# Nanobody designs against a DUF3310 protein

The target was a DUF3310 domain-containing protein from Sutterellaceae, possibly a single domain of it. The site lay on a helical surface of mixed charged and hydrophobic residues.

Target sequence: MTTDNVNHPQHYENHKIVLEPIGIIEGLPFSIANVIKYITRAHDKGSPLEDYRKAKWYYNRANRAFSHERLNSLLAPLAILRFSDNGTLRDFGRQIFNGREPWMAWTLIGNDLNRFIYALLDEHDMVPEELKEG

Starting nanobody: QVQLVESGGGLVQPGGSLRLSCAASGILIIASIVGWYRQAPGKQRELVARSGVLGETYYADSVKGRFTISRDNDKSTVYLQMNSLKPEDTAVYYCNIREYDSDGYDYYDSWGQGTQVTVSS

Folding the sequences together gives this model.
């Protein structure tokens, strides 16, 4: 039975939008743009702990600068990040696309930043001999 | 509440292969360090393999090249592929997941019940 496919959002999800992330980032306040930048860079295997710490610093700066209402308007265009190769940013974009208030999805970014930073610090302090202790 | 259910152990001949699985419920493992440990009778529990939060892997020298740790974060499942098994690999194998608090320095280690791996001729 093919009753109605005109309103089905499946075409939007299957259509890859080839957009330069820089174009969307250039429209964002500096603090928010840098959160996205440093999360994206952290997976380059260069200095992931440093990059997550920078992302966290800019995250806190954005939270001090903008109300939840303002964050909603600033972050709403980031639903496009549902197409990102970065899992954290992809989940963030999916939540906005699926109707979660952008500022609420944004708090989950903060939680993930904290968890990644603590895990990287713990992992960095681990040595093969330390793991022998259990 | 976090629960870890291990499977895939058993009896195998030298040179054989086994794949251990550790299904985690009550936790998303994407920001967790995960690993496999083993304990042979009369010996201390030892690290076998570990996977960091960004995909780096670490192996005990005795298993390098033969064992492979992997994870599926979407399914909250950790795996250990064991190839070219030797009698000295005989042990109870335990899954470990270390999760981190979003607000503090704390971490919590969760352990599975263990699954027996026996390699005999």

All structures and binding effects were predictions from computer models, not measurements. Numbering ran sequentially along each chain rather than by an antibody scheme. Each design was made from, and compared with, the best so far, called the reference.

## Serine 102 to glutamine

The binder's Ser102, in CDR3, lay against target Asn111 and Arg115, its backbone hydrogen-bonded to Asn114. The predicted effect of glutamine was negative. No reliable binding arrangement emerged, perhaps because the longer side chain lacked room.

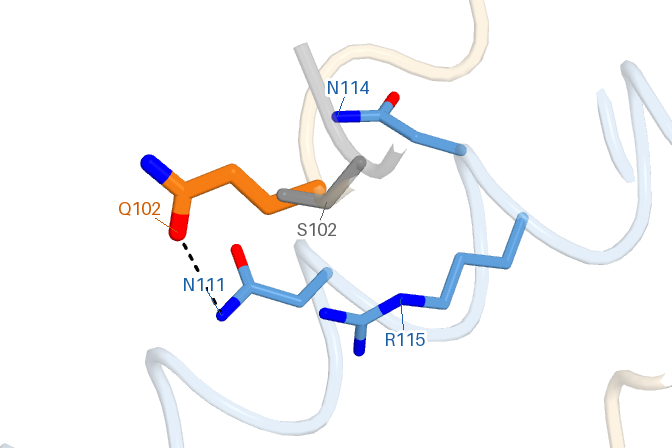
Serine 102 to glutamine near Asn111, Asn114 and Arg115, with the old side chain gray, the new orange and target residues blue. In every panel, a dashed line is a polar contact in that particular model; the discussion ignores those that don't recur across predictions.

## Arginine 98 to serine, tyrosine 100 to aspartate, glycine 104 to leucine

In CDR3, Arg98 formed a salt bridge with target Asp122. Tyr100 hydrogen-bonded to that aspartate and covered Tyr118 and Ala119, while Gly104 grazed Tyr118. Together the changes had a strongly negative predicted effect. The model could not place the binder convincingly. Replacing Asp122's partners while adding negative charge nearby was a plausible cause.

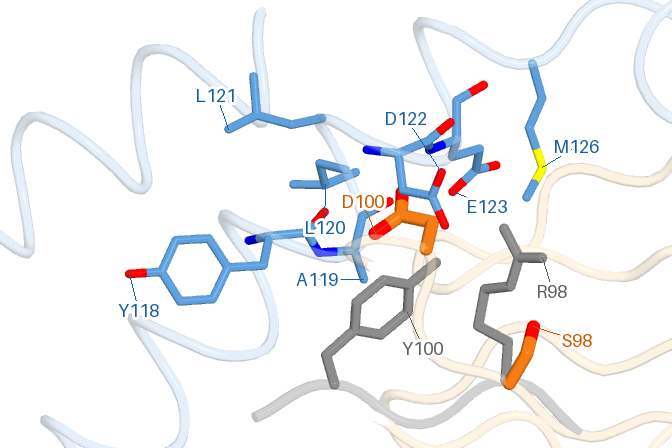
Tyrosine 100 to aspartate and arginine 98 to serine, overlaid on the earlier pose near target Tyr118, Ala119 and Asp122.

## Serine 102 to histidine

Histidine replaced the serine beside target Asn111, Asn114 and Arg115. Its predicted effect was negative. As with glutamine, the placement was uncertain, suggesting a preference for a small residue.

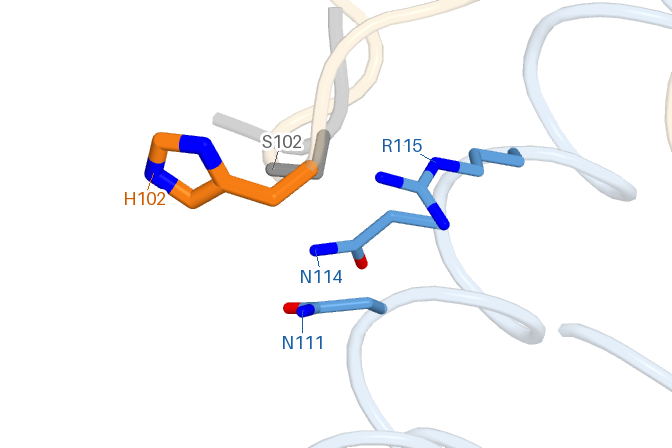
Serine 102 to histidine near target Asn111, Asn114 and Arg115.

## Leucine 28 to arginine

Leu28, in CDR1, had no consistent contact with the target. Arginine had a positive predicted effect, and this design became the reference. Arg28 formed salt bridges with target Asp91 and Asp112, which probably outweighed its closeness to the positive Arg115. Elsewhere, framework Asp74 paired with target Arg94, while binder Leu54 and Ser102 lost contact with Phe116 and Arg115, respectively.

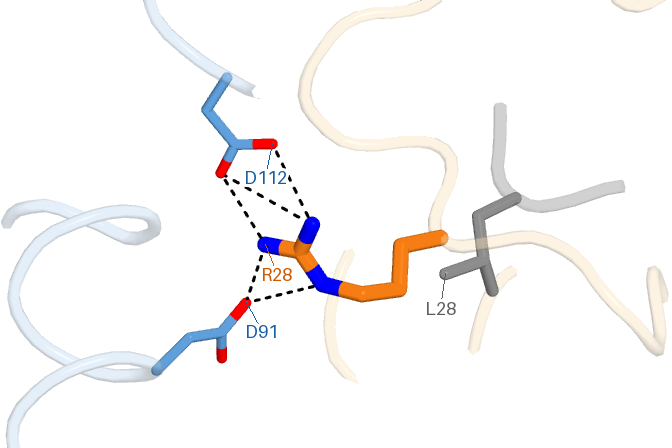
Leucine 28 to arginine near target Asp91 and Asp112.

## Alanine 31 to leucine

Ala31, in CDR1, rested against target Arg115 and Phe116. For leucine, the predicted effect was strongly negative. It kept both contacts and reached Asp112, but binder Val53 lost a backbone hydrogen bond to target Glu123. The extra bulk may have disturbed the fit.

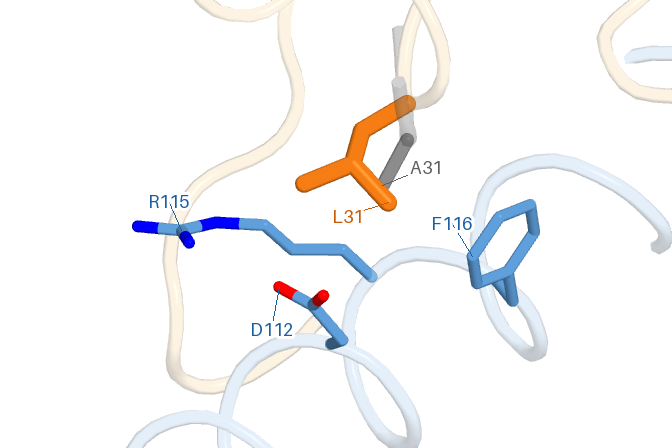
Alanine 31 to leucine near target Asp112, Arg115 and Phe116.

## Tyrosine 100 to leucine

The binder's Tyr100 spanned target Arg115, Tyr118, Ala119 and Asp122, hydrogen-bonding to Asp122 and, through its backbone, to Arg115. This change had a large negative predicted effect. No dependable complex resulted, probably because leucine offered neither the broad ring nor the hydroxyl.

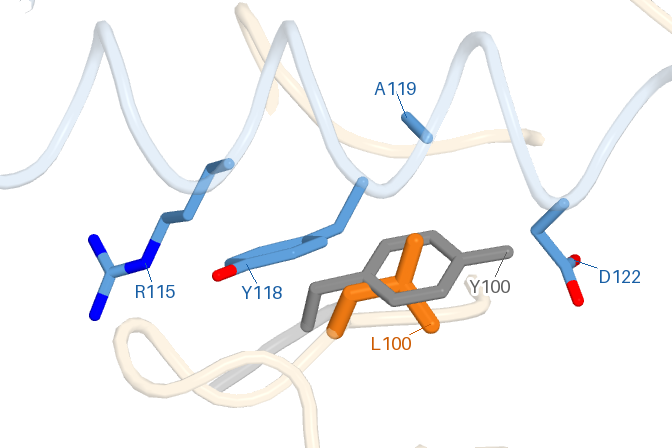
Tyrosine 100 to leucine near target Arg115, Tyr118, Ala119 and Asp122.

## Isoleucine 30 to arginine, alanine 31 to threonine, tyrosine 107 to lysine

In CDR1, Ile30 touched target Gly87, and Ala31 met Arg115 and Phe116. Tyr107, in CDR3, lay against target Glu133 and hydrogen-bonded to its backbone. The combined predicted effect was positive, and all three changes entered the reference.

Arg30 formed a salt bridge with target Asp91, despite the nearby Arg90, and Lys107 formed one with Asp122. Thr31 added contact with Asp112, while binder Asp74 lost its pairing with Arg94. Better charge matching probably helped, though no change could be credited alone.

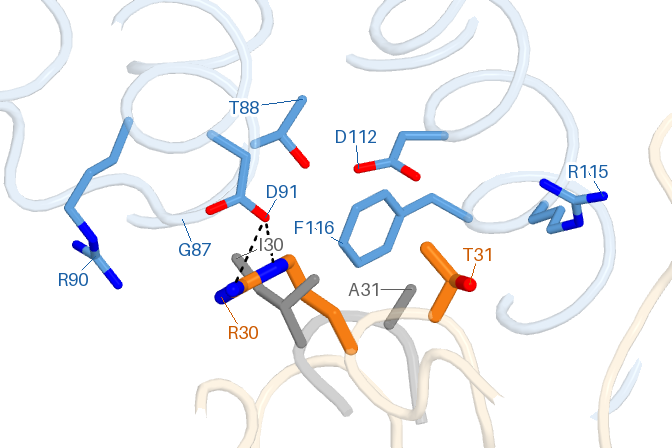
Isoleucine 30 to arginine and alanine 31 to threonine near target Gly87, Asp91, Asp112 and Phe116.

## Threonine 31 to serine

The binder's Thr31 sat against target Asp112, Arg115 and Phe116. Serine's predicted effect was strongly negative. It kept the latter two contacts but lost Asp112. Threonine's methyl group may have completed a snug fit, although reaching Asp112 was no full explanation, since leucine had reached it too.

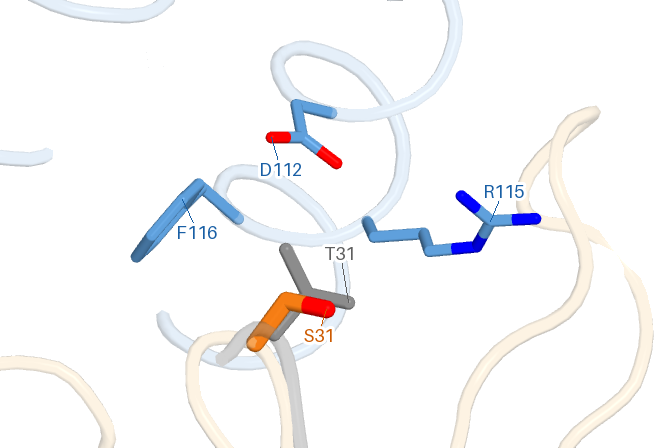
Threonine 31 to serine near target Asp112, Arg115 and Phe116.

## Tyrosine 100 to isoleucine

Isoleucine replaced the binder tyrosine that covered target Arg115, Tyr118 and Ala119 and hydrogen-bonded to Asp122. The predicted effect was negative. The binder adopted a different pose, with Ile100 against target Phe83 and Arg90. Like leucine, it apparently could not hold the original arrangement.

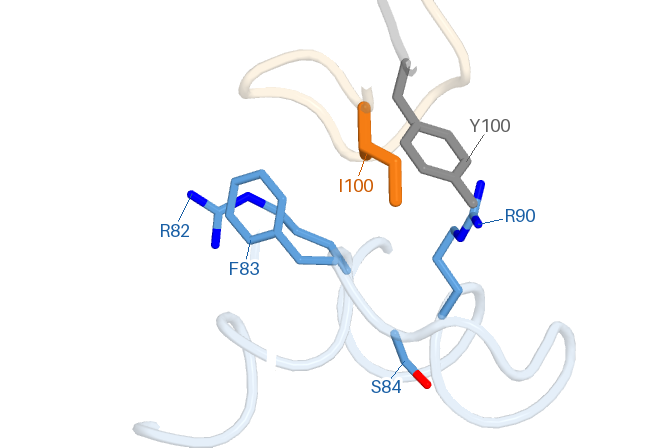
Tyrosine 100 to isoleucine near target Phe83 and Arg90, with the old binder overlaid on the new pose.

## Valine 53 to histidine, arginine 98 to tyrosine, tyrosine 105 to valine

Val53, in CDR2, nestled against target Phe116, Ala119 and Leu120, its backbone bonded to Glu123. In CDR3, Arg98 paired with target Asp122 and Tyr105 brushed Leu121. This set had a strongly negative predicted effect. The pose became unreliable, possibly from putting a polar ring on a hydrophobic patch, losing the salt bridge, or both.

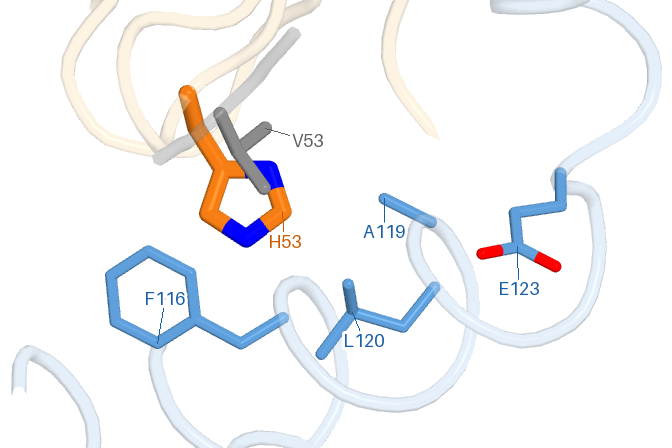
Valine 53 to histidine near target Phe116, Ala119, Leu120 and Glu123.

## Leucine 54 to phenylalanine, tyrosine 58 to histidine, aspartate 103 to tyrosine

In CDR2, Leu54 touched target His43, Pro48 and Leu120, and Tyr58 touched Leu131. Asp103, in CDR3, skimmed target Tyr118. The predicted effect came out negative. Phe54 added contacts with target Ala42, Tyr52 and Phe116, but the pose shifted and binder Thr31 lost Asp112. Neither His58 nor Tyr103 held a contact. The larger ring may have displaced the binder, but it was not tested alone.

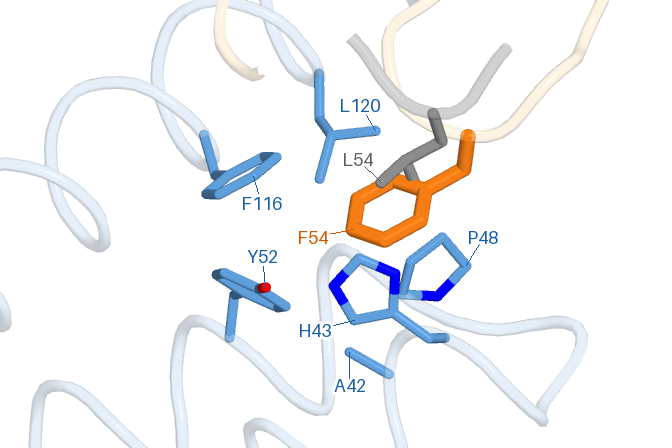
Leucine 54 to phenylalanine near target His43, Pro48, Tyr52 and Phe116.

## Valine 53 to phenylalanine, tyrosine 58 to leucine, arginine 98 to proline

The binder's Val53 occupied the target's Phe116, Ala119 and Leu120 patch, Tyr58 met Leu131, and Arg98 paired with Asp122. A large negative predicted effect followed. The model found no trustworthy placement. Crowding at 53, the lost charge or proline's backbone restriction could each have contributed.

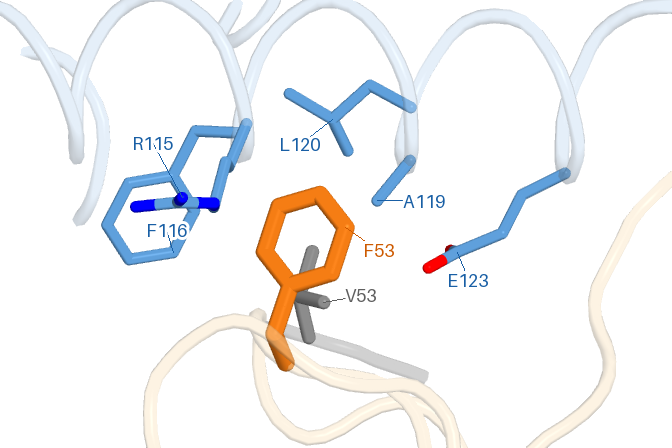
Valine 53 to phenylalanine, overlaid on the earlier pose near target Phe116, Ala119 and Leu120.

## Arginine 30 to tyrosine, arginine 98 to glycine, tyrosine 105 to phenylalanine

Binder Arg30 and Arg98 formed salt bridges with target Asp91 and Asp122, respectively, while Tyr105 grazed Leu121. Jointly, the predicted effect was negative. In a shifted pose, Tyr30 hydrogen-bonded to Asp91 and the Gly87 backbone, while Gly98 and Phe105 made no lasting contact. Binder Glu99 gained a salt bridge with target Arg115, but the gains apparently did not offset the lost arginine pairings.

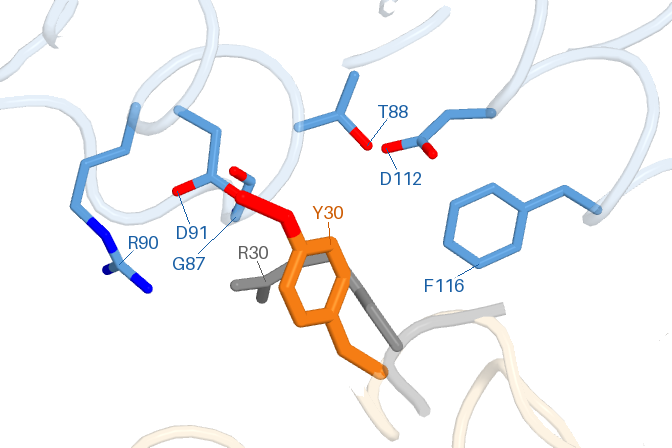
Arginine 30 to tyrosine near target Gly87, Thr88 and Asp91.

## Aspartate 101 to tyrosine

Asp101, in CDR3, made only glancing contact with target Arg115 and Tyr118. Tyrosine's predicted effect was strongly negative. The pose shifted, leaving Tyr101 just brushing target Phe83. The contacts did not explain so large a loss.

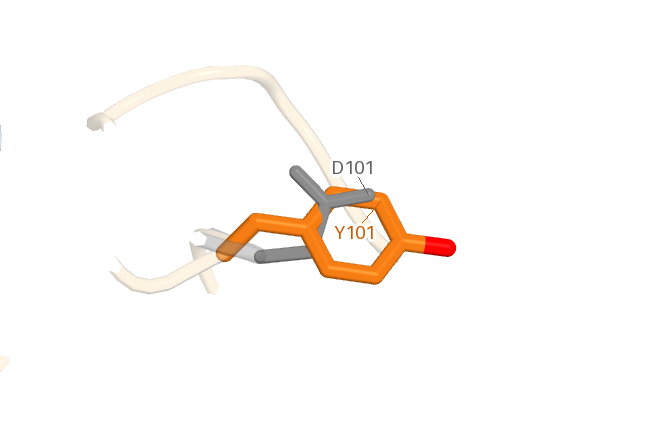
Aspartate 101 to tyrosine, with the old binder overlaid on the new pose and no target residue close enough to draw.

## Leucine 54 to alanine

The binder's Leu54 lay against target His43, Pro48 and Leu120. With alanine the predicted effect was positive, and the change was carried forward. Ala54 touched only Pro48, so the smaller side chain may have let CDR2 settle more easily. An unfavorable approach of binder Asp74 to target Asp91 also disappeared, but that had happened in several losing designs too.

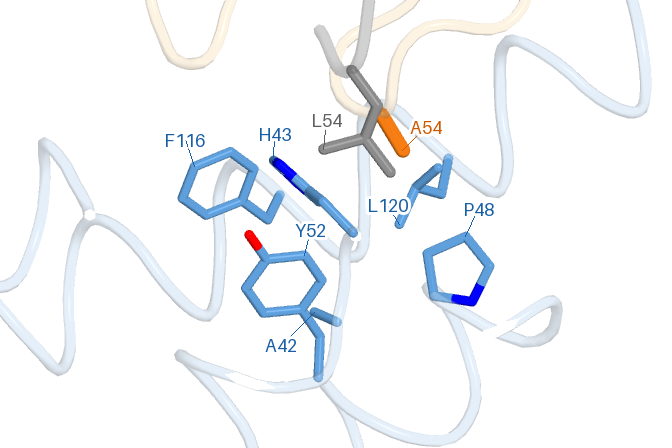
Leucine 54 to alanine near target His43, Pro48 and Leu120.

## Aspartate 101 to serine

In the reference, binder Asp101 only skimmed target Arg115. The predicted effect of serine was essentially neutral, so aspartate stayed. Ser101 lightly touched Arg115 and Tyr118. Given the tyrosine result, size seemed to matter more here than charge.

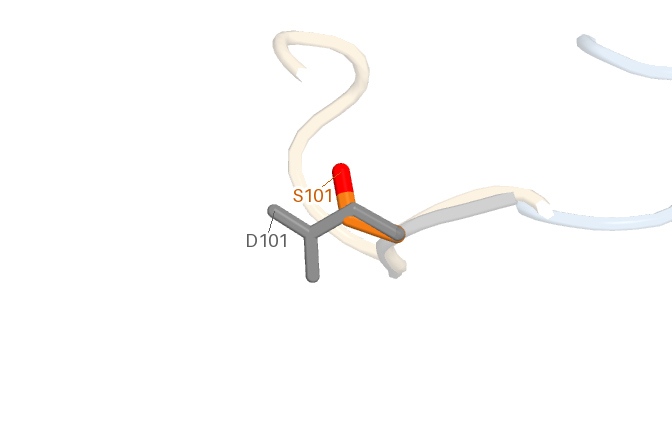
Aspartate 101 to serine, with no target residue close enough to draw.

## The resulting design

The best design carried leucine 28 to arginine, isoleucine 30 to arginine, alanine 31 to threonine, leucine 54 to alanine and tyrosine 107 to lysine. Its predicted binding was far better than the starting nanobody's, with a confidently modelled interface.

Final nanobody: QVQLVESGGGLVQPGGSLRLSCAASGIRIRTSIVGWYRQAPGKQRELVARSGVAGETYYADSVKGRFTISRDNDKSTVYLQMNSLKPEDTAVYYCNIREYDSDGYDKYDSWGQGTQVTVSS

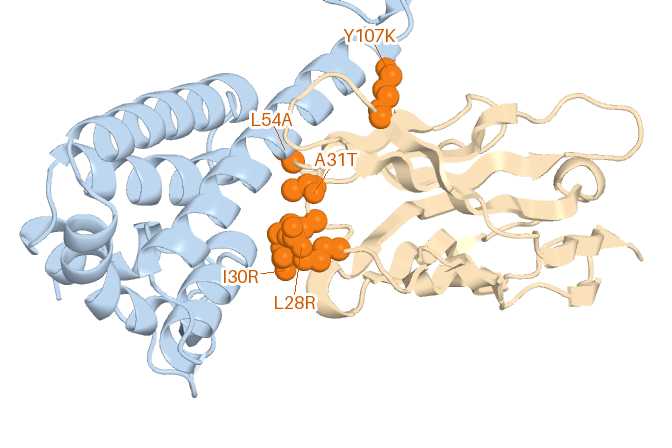
The whole final complex, with the target pale blue, the binder pale orange and changed side chains as orange spheres.

## What the predictions favored

The predictions favored positive side chains facing the target's aspartates: binder Arg28 at Asp112, Arg30 at Asp91, and Arg98 and Lys107 at Asp122. Every design replacing Arg98 fared worse, though always alongside other changes. Binder Tyr100 appeared central, laying its ring along the helix from target Arg115 to Asp122 and hydrogen-bonding to the aspartate.

Elsewhere, compact binder residues were preferred: threonine at 31 against target Arg115 and Phe116, valine at 53 on Phe116, Ala119 and Leu120, alanine at 54 beside Pro48, serine at 102, and aspartate or serine at 101. The predictions argued against bulk at these positions, shrinking Thr31 to serine, or giving up Tyr100. Extra contacts alone did not ensure better predicted binding.